Target: Large polyvalent protein-associated domain-containing protein, from Bacteria candidate phyla (possibly a single domain of it)

Target sequence: MPKRIRTQEFVEKYRDSYKRIVPVESPAIKNKIYFNMYGFKHLVFKGKHRRESKAILNRLVLVPLIVPVIRNCDEALEIRIRKEIIDGKKVTVTYHALESHVGKDSVRVRVITRKVGKKGRHYFHSVMKY

Starting binder: SELTESERRFIERMKPIFSRIQDLAVRVIDSDVASKELRERAFAVFKRAYLSIAGDNFTDEVIDEVFGGALEVLEDYLEALRRS

The two are predicted to dock like this:
């Protein structure tokens, strides 16, 4: 039986913080960005596989910066439109890359949002630091 | 958007040092014997080092003071764990 990873304490702490994020207005998208547990799961897992502890920690550090990035980004850095198979149907999925310098050290942080279909909500998808 | 030559050289020098900071921090955080307080301290050290890597901080001072300090502290934590 694999040993429990103590990094999980930090995962649970930031999971609780993430659950409290209310939808955030995005000037770039001109719509709200919603937060669900699939978005948080992506910080911890890549596909079916749990990320290594250091990759998880890198992402957890960025959780408090997600909302500032969305609020401070006036224009998407990039928009990608893809066809994906969801529940056996090919649907259009739209990704926005929102980037801003945020926080005390003015770090460059990028948030990816995802929208399924033309009328779907925009959801937080991932966050990374550059 | 594109990295300058100076920024590229800083990143190449910084990468192995930060990688070691990450490895040491994870070793403290995942230790079966480390207290909750020690694990939180290791995370804070890692967090400060990671967030100090920003465009206007690509300086030898960041490497010498912030990363050097982080390595020294994390190595002390690991030494303390070996003795416990």
């Amino acid at each position: 039986m694999p040993k429990r990873i103590r990094t999980q304490e930090f995962v649970e702490k930031y999971r609780d913080s993430y659950k409290r994020i209310v939808p955030v207005e995005s000037p770039a998208i001109k719509n709200k960005i919603y937060f669900n547990m699939y978005g948080f799961k992506h910080l911890v897992f890549k596909g079916k596989h749990r990320r290594e502890s250091k990759a998880i920690l890198n992402r957890l550090v960025l959780v408090p910066l997600i909302v500032p990035v969305i609020r401070n980004c006036d224009e998407a850095l990039e928009i990608r439109i893809r066809k994906e198979i969801i529940d056996g149907k090919k649907v259009t999925v739209t990704y926005h890359a929102l980037e801003s310098h945020v926080g005390k050290d003015s770090v460059r942080v990028r948030v990816i949002t995802r929208k399924v279909g033309k009328k779907g909500r925009h959801y937080f998808h991932s966050v990374m630091k550059y | 958007s594109e990295l300058t030559e100076s920024e590229r050289r800083f990143i190449e020098r910084m990468k192995p040092i930060f990688s070691r900071i990450q490895d040491l921090a994870v070793r403290v955080i995942d230790s079966d014997v480390a207290s909750k307080e020690l694990r939180e301290r290791a995370f804070a050290v890692f967090k400060r080092a990671y967030l100090s890597i920003a465009g206007d901080n690509f300086t030898d001072e960041v490497i010498d003071e912030v990363f050097g300090g982080a390595l020294e502290v994390l190595e002390d934590y690991l030494e303390a764990l070996r003795r416990s």

All structures and binding effects here are computed predictions, not measurements.

## Step 1

Is a binder with tyrosine in place of Arg39, glutamine in place of Lys47, phenylalanine in place of Tyr50 and arginine in place of Ser52 an improvement or a regression over its parent, the starting design?

Prediction: A large regression. In the parent's second helix, Arg39 forms a salt bridge with the target's Glu9, while Lys47 and Tyr50 lie against the target's Val61. Tyrosine cannot keep that salt bridge, but the variant has no reliable modelled placement, so the cause is uncertain.

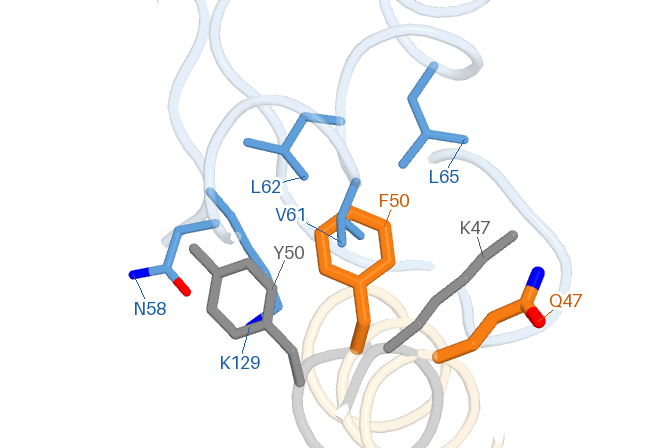
Phenylalanine in place of Tyr50 and glutamine in place of Lys47, overlaid on the parent's pose near the target's Val61 and Lys129, with old side chains gray, new ones orange and target residues blue. In every panel, a dashed line is a polar contact in that particular model; the text counts only contacts that most of the models share.

## Step 2

Can I order glutamine in place of Leu51 without worrying about losing binding?

Prediction: No, binding likely drops sharply. Leu51, in the second helix, rests on the target's Val61 and Val107. The variant's position is unresolved, but a polar amide probably suits these hydrophobic neighbours poorly.

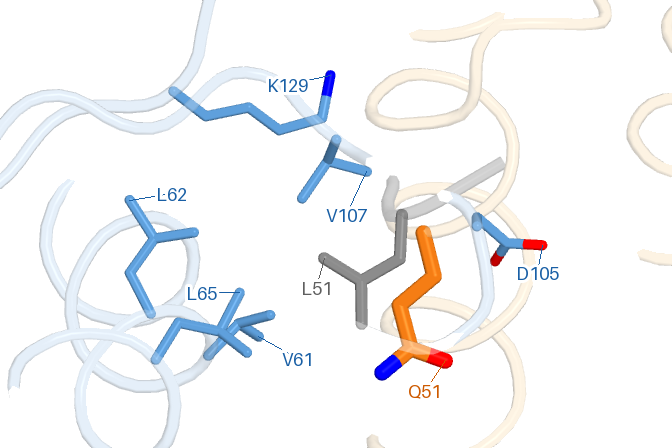
Glutamine in place of Leu51, overlaid on the parent's pose near the target's Val61 and Val107.

## Step 3

Would leucine in place of Asp30 be considered an affinity-maturing mutation?

Prediction: No, it erodes affinity. From the first helix, Asp30 hydrogen-bonds to the target's Thr7, Ser53 and Arg6 backbone. Leucine's side chain cannot make such bonds, a plausible explanation, though the variant docks uncertainly.

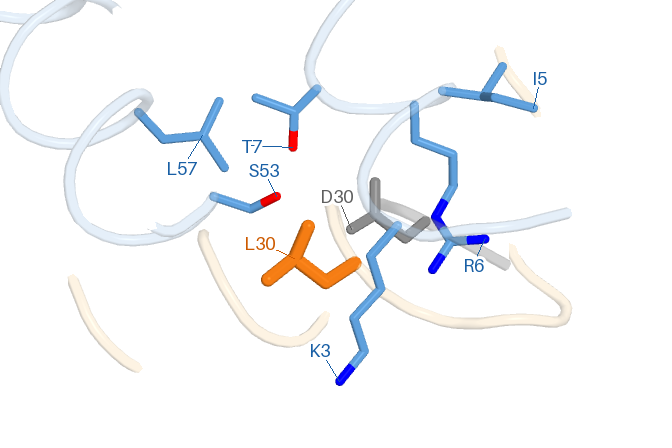
Leucine in place of Asp30, near the target's Arg6, Thr7 and Ser53.

## Step 4

Is binding lower or higher with phenylalanine in place of Glu40, methionine in place of both Lys47 and Leu51, and histidine in place of Asn57?

Prediction: Lower. The parent's Glu40 touches the target's Phe10, Lys47 and Leu51 share the target's Val61, and the loop residue Asn57 grazes the target's Asp105. Added hydrophobicity brings no evident benefit, and without a dependable pose no single mutation can be blamed.

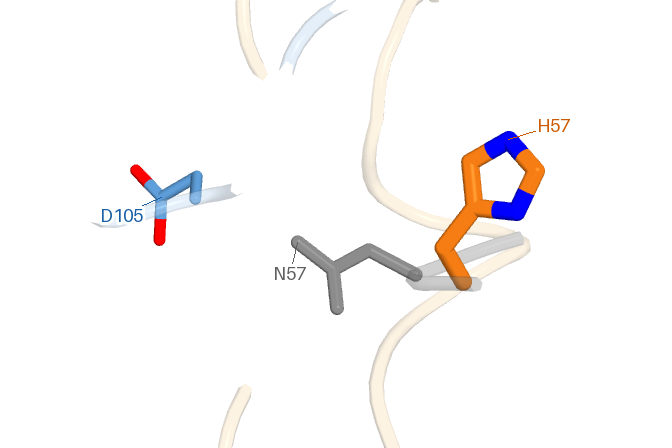
Histidine in place of Asn57, overlaid on the parent's pose beside the target's Asp105.

## Step 5

Does binding rise with serine in place of Gln22, arginine in place of Ile29, tyrosine in place of Asp32 and lysine in place of Arg39?

Prediction: It doesn't; it falls steeply, and no clear pose emerges. In the first helix, Gln22 hydrogen-bonds to the target's Asn58 and Ile29 meets the target's Phe10. Serine may be too short for the former job and arginine too polar for the latter. Lysine retains Arg39's charge, and Asp32 has little contact to lose.

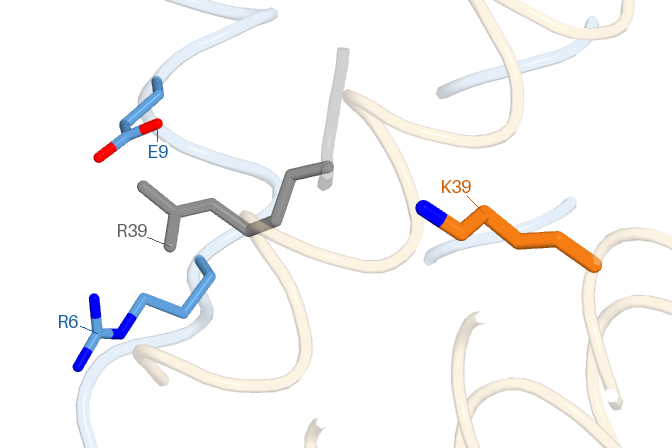
Lysine in place of Arg39, overlaid on the parent's pose near the target's Arg6 and Glu9.

## Step 6

Is a variant with glutamate in place of Gln22, leucine in place of Ile29, isoleucine in place of Tyr50 and threonine in place of Ser52 an improvement or a regression?

Prediction: A severe regression. Tyr50 spreads across the target's Asn58, Val61 and Lys129, which shorter, branched isoleucine may cover poorly. The other mutations roughly preserve size, but the modelled complex is too uncertain to clear them.

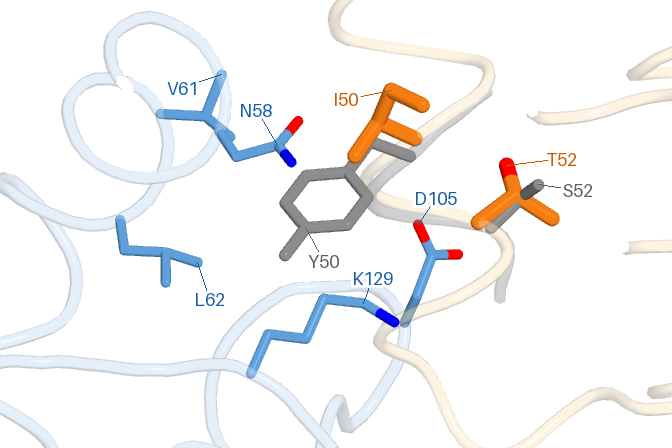
Isoleucine in place of Tyr50 and threonine in place of Ser52, overlaid on the parent's pose near the target's Asn58, Val61 and Asp105.

## Step 7

Can I safely order threonine in place of Asp30, leucine in place of Phe43, glutamate in place of Lys47 and glutamate in place of Asp56?

Prediction: No, binding likely drops a long way. Phe43, in the second helix, nestles among the target's Phe10, Tyr14, Leu57 and Val61. Leucine may underfill that patch, although Asp30's hydrogen bonds are also at stake and the new contacts cannot be established.

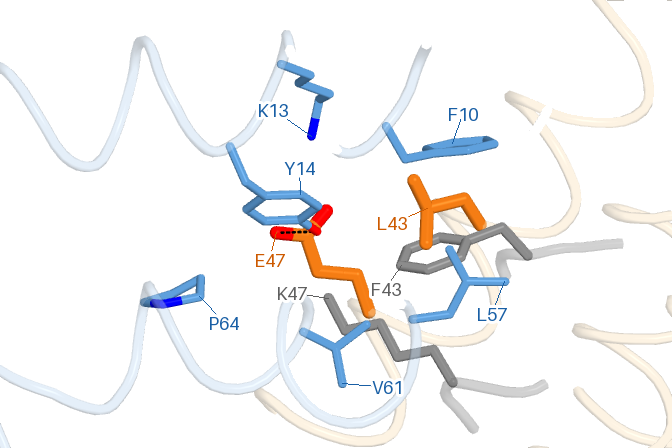
Leucine in place of Phe43 and glutamate in place of Lys47, near the target's Phe10, Tyr14, Leu57 and Val61.

## Step 8

Would tyrosine in place of Ala54 mature affinity?

Prediction: No, it erodes affinity badly. Ala54, late in the second helix, sits against Val107 on a target strand. A bulky ring may not fit where a methyl group does, though no trustworthy pose confirms a clash.

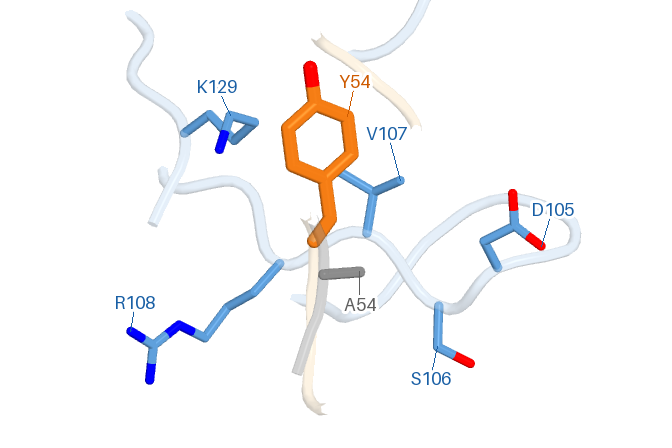
Tyrosine in place of Ala54, near the target's Val107 and Lys129.

## Step 9

Is binding lower or higher with leucine in place of Gln22, proline in place of Asp30, methionine in place of Phe43 and glutamate in place of Asp56?

Prediction: Much lower, with the binder's placement unsettled. The mutations remove hydrogen-bonding groups from Gln22 and Asp30 and the ring from Phe43, and proline may distort the first helix. Any could contribute. Asp56, in a loop, has no lasting target contact.

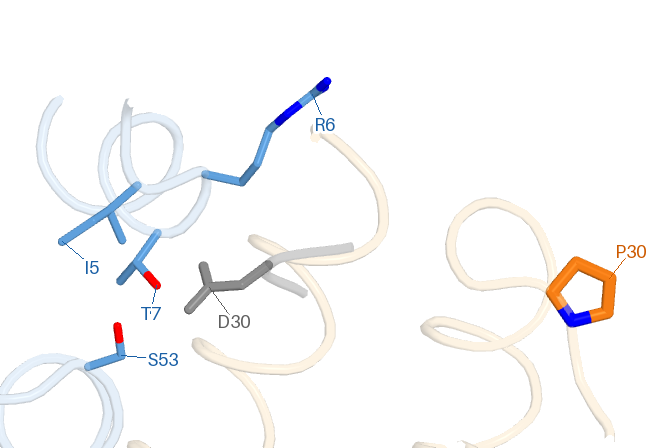
Proline in place of Asp30, overlaid on the parent's pose near the target's Arg6, Thr7 and Ser53.

## Step 10

Does binding rise with glutamate in place of Asp23, serine in place of Asp30, asparagine in place of Glu40 and threonine in place of Asp56?

Prediction: It doesn't; it drops greatly. Asp23, in the first helix, pairs with the target's Lys54, and glutamate keeps the necessary charge. The shorter side chains at binder positions 30 and 40 may miss their partners, but no firm pose is available to check.

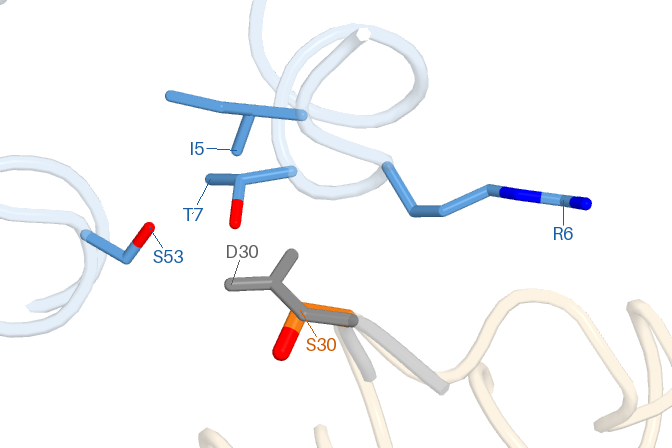
Serine in place of Asp30, overlaid on the parent's pose near the target's Thr7 and Ser53.

## Step 11

Is glutamate in place of Asp30 an improvement or a regression over the parent?

Prediction: An improvement, and this variant becomes the parent. Aspartate bonds to the target's Thr7, Ser53 and Arg6 backbone, whereas glutamate bonds to both the side chain and backbone of Thr7. Its extra methylene may let the carboxylate meet the start of that target helix at a better angle.

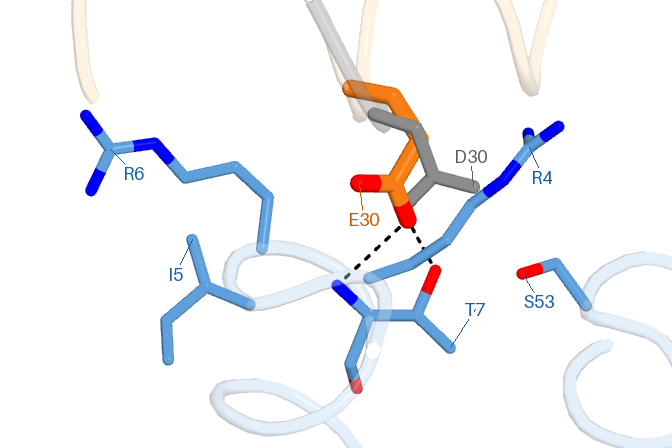
Glutamate in place of Asp30, near the target's Arg6, Thr7 and Ser53.

## Step 12

Can I order arginine in place of Gln22, valine in place of Ile29, methionine in place of Leu51 and arginine in place of Ala54 without losing binding?

Prediction: No, binding likely drops. Arg22 lacks the hydrogen bond to the target's Asn58, and Val29 keeps the target's Phe10 but misses Arg6, which this parent's Ile29 touches. Met51 trades the target's Val61 for Leu65 and Lys129, and Val26 leaves the target's Ser53. Arg54 gains a bond to the target's Asp105 backbone, apparently too little compensation.

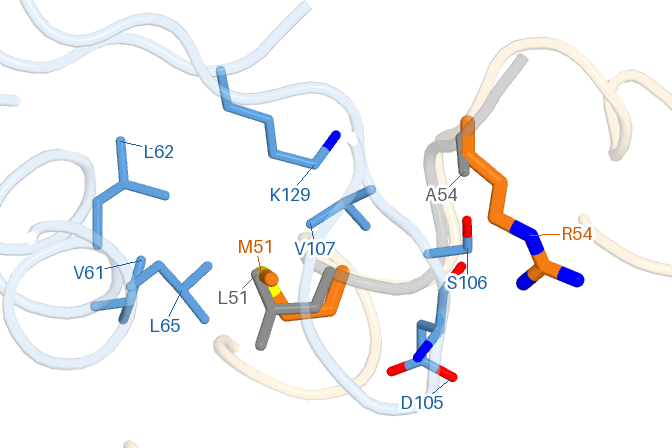
Methionine in place of Leu51 and arginine in place of Ala54, near the target's Val61, Leu65, Asp105 and Val107.

## Step 13

Would lysine in place of Tyr50 count as affinity-maturing?

Prediction: No, it erodes affinity. Lysine still lies along the target's Asn58, Val61 and Lys129, but the backbone hydrogen bond with Lys129 disappears. The binder's Val26 and Leu51 also lose the target's Ser53 and Val61, respectively. In this parent, the ring may help seat the helix.

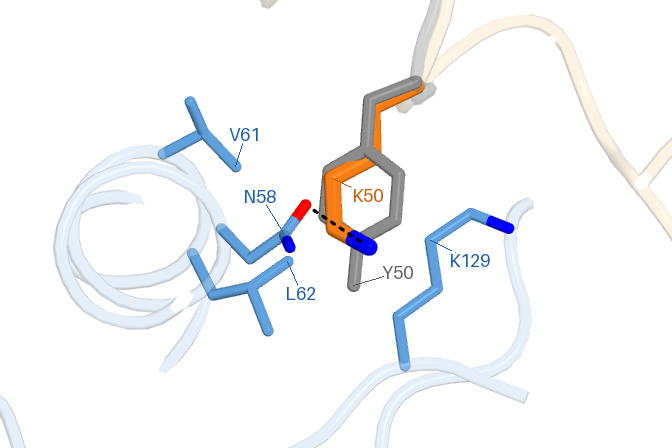
Lysine in place of Tyr50, near the target's Asn58, Val61 and Lys129.

## Step 14

Is binding lower or higher with glutamate in place of Gln22, valine in place of Ile29, alanine in place of Glu30 and glutamine in place of Arg39?

Prediction: Far lower. Alanine cannot reproduce Glu30's bonds to the target's Thr7, and glutamine cannot form a salt bridge with the target's Glu9. Both losses could loosen the hold on that target helix, although the variant's arrangement remains unclear.

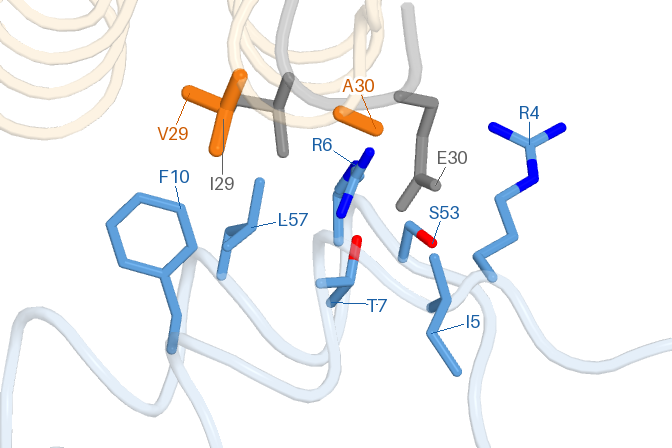
Alanine in place of Glu30 and valine in place of Ile29, overlaid on the parent's pose near the target's Thr7 and Phe10.

## Step 15

Does aspartate in place of Ala54 raise binding?

Prediction: It doesn't; it lowers it. Alanine sits snugly on the target's Val107, while aspartate only brushes that residue and nearby His101, Ser106 and Arg108. The binder's Leu51 also leaves the target's Val61. Here the carboxylate seems to cost packing without finding a firm partner.

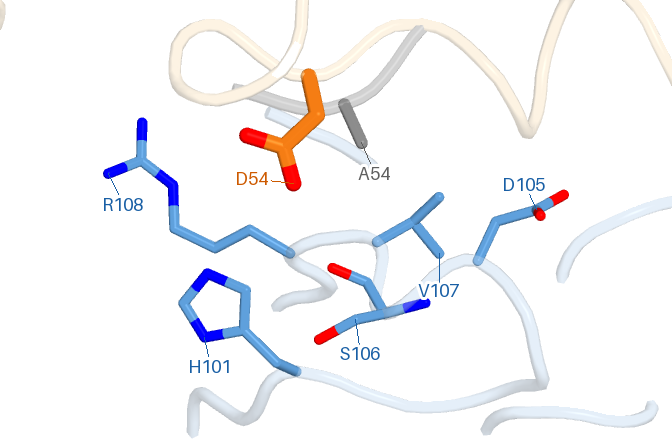
Aspartate in place of Ala54, near the target's His101, Val107 and Arg108.

## Step 16

Is glutamine in place of Ile29 an improvement or a regression?

Prediction: A major regression. Ile29 leans on the target's Arg6 and Phe10. The variant finds no convincing pose, but an amide is probably a poor substitute for hydrocarbon against an aromatic ring.

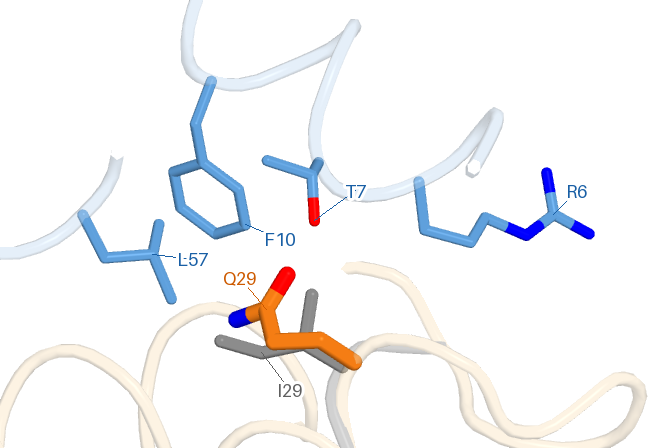
Glutamine in place of Ile29, near the target's Arg6 and Phe10.

## Step 17

Can I safely order arginine in place of Val26, leucine in place of both Glu30 and Arg39, and glutamate in place of Phe46?

Prediction: No, binding likely falls sharply. Val26, in the first helix, touches the target's Ser53 and positively charged Lys54, while Phe46, in the second, covers the target's Leu57, Asn58 and Val61. Charges may suit neither site, and the leucines remove polar links. With the pose unresolved, these effects cannot be separated.

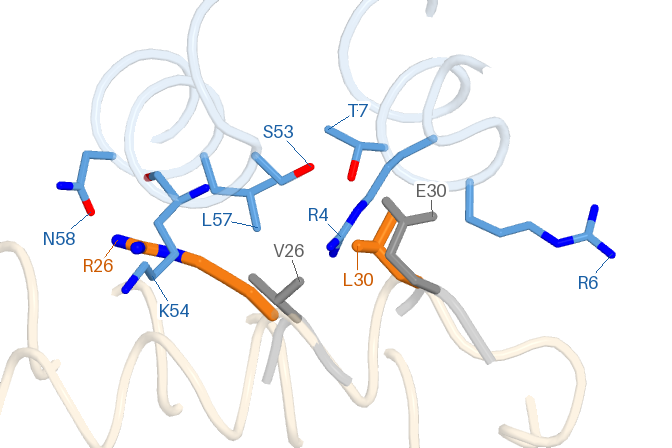
Leucine in place of Glu30 and arginine in place of Val26, overlaid on the parent's pose near the target's Thr7, Ser53 and Lys54.

## Step 18

Would methionine in place of Gln22, valine in place of Arg27, aspartate in place of Glu30 and arginine in place of Tyr50 mature affinity?

Prediction: No, they erode it heavily, leaving no credible pose. Aspartate reverses step 11, methionine removes the amide that bonds to the target's Asn58, and arginine may crowd the target's Lys129 with like charge. Arg27 has no regular target contact.

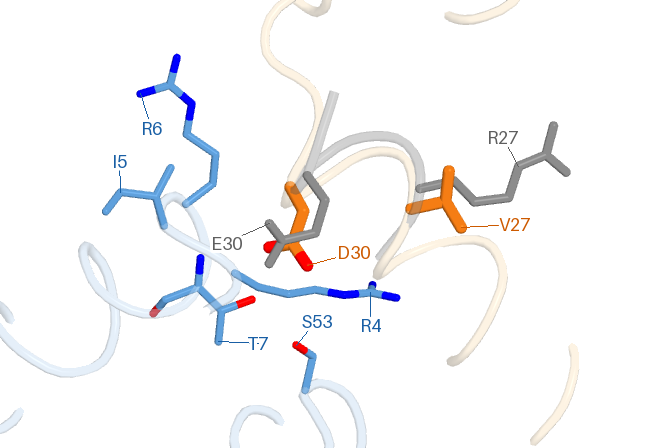
Aspartate in place of Glu30 and valine in place of Arg27, near the target's Arg6, Thr7 and Ser53.

## Step 19

Is binding lower or higher with lysine in place of Tyr50, alanine in place of Ser52, aspartate in place of Ala54 and proline in place of Glu61?

Prediction: Much higher, and all four mutations are kept. Lys50 retains the target's Asn58 and Val61, while the binder's Asp54 lies against the target's Val107 and Lys129, whose charge may suit it. Neither Ala52 nor Pro61, in the third helix, makes steady target contact.

The target's Lys54 gains hydrogen bonds with Ser19 and packing from Phe46. Meanwhile the binder's Val26, Leu51 and Ile53 lose contacts with the target's Ser53, Val107 and Lys129, respectively. The binder's Lys50 and Asp54 each lower predicted binding alone, so the gain appears to depend on context, perhaps a reseated second helix. No single mutation can take the credit.

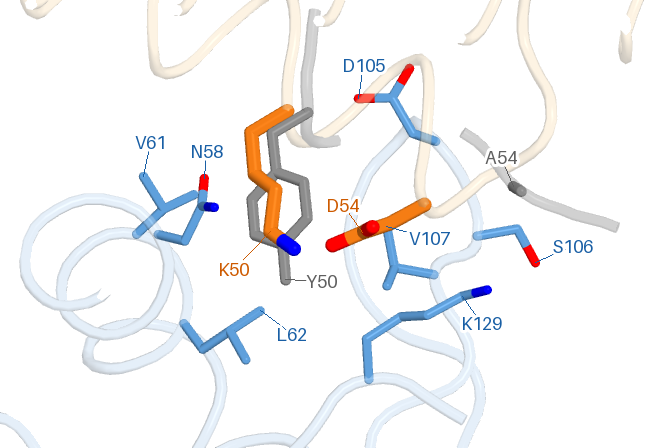
Lysine in place of Tyr50 and aspartate in place of Ala54, near the target's Asn58, Val61, Val107 and Lys129.

## What the predictions favor

The best design combines the mutations of steps 11 and 19. It has a confidently modelled interface and is predicted to bind far better than the start.

Final binder: SELTESERRFIERMKPIFSRIQDLAVRVIESDVASKELRERAFAVFKRAKLAIDGDNFTDPVIDEVFGGALEVLEDYLEALRRS

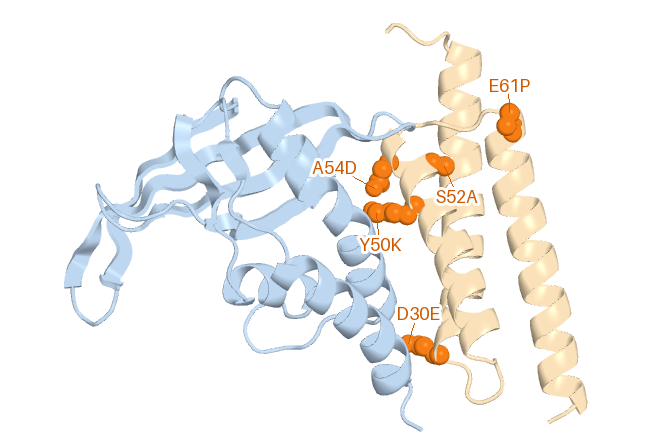
The final complex, with the target pale blue, the binder pale orange and side chains that differ from the start as orange spheres.

The predictions favor a hydrophobic centre, with the binder's Ile29, Phe43, Phe46 and Leu51 covering the target's Phe10, Tyr14, Leu57 and Val61. Single mutations support nonpolar side chains at binder positions 29 and 51, while the case for the two rings rests on contacts and combined mutations.

Around that centre, they favor polar partners: Ser19 and Asp23 for the target's Lys54, Gln22 for its Asn58, Arg39 for its Glu9, and Arg48 and Asn57 for its Asp105. Binder position 30 does best with glutamate, which in the final model touches the target's Lys3 and hydrogen-bonds to its Ser53.

The mutations to avoid, on these predictions, are glutamine at binder position 29 or 51, leucine at 30 and tyrosine at 54. Lysine at 50 and aspartate at 54 are disfavored singly, and favored only together, in the company of Ala52 and Pro61.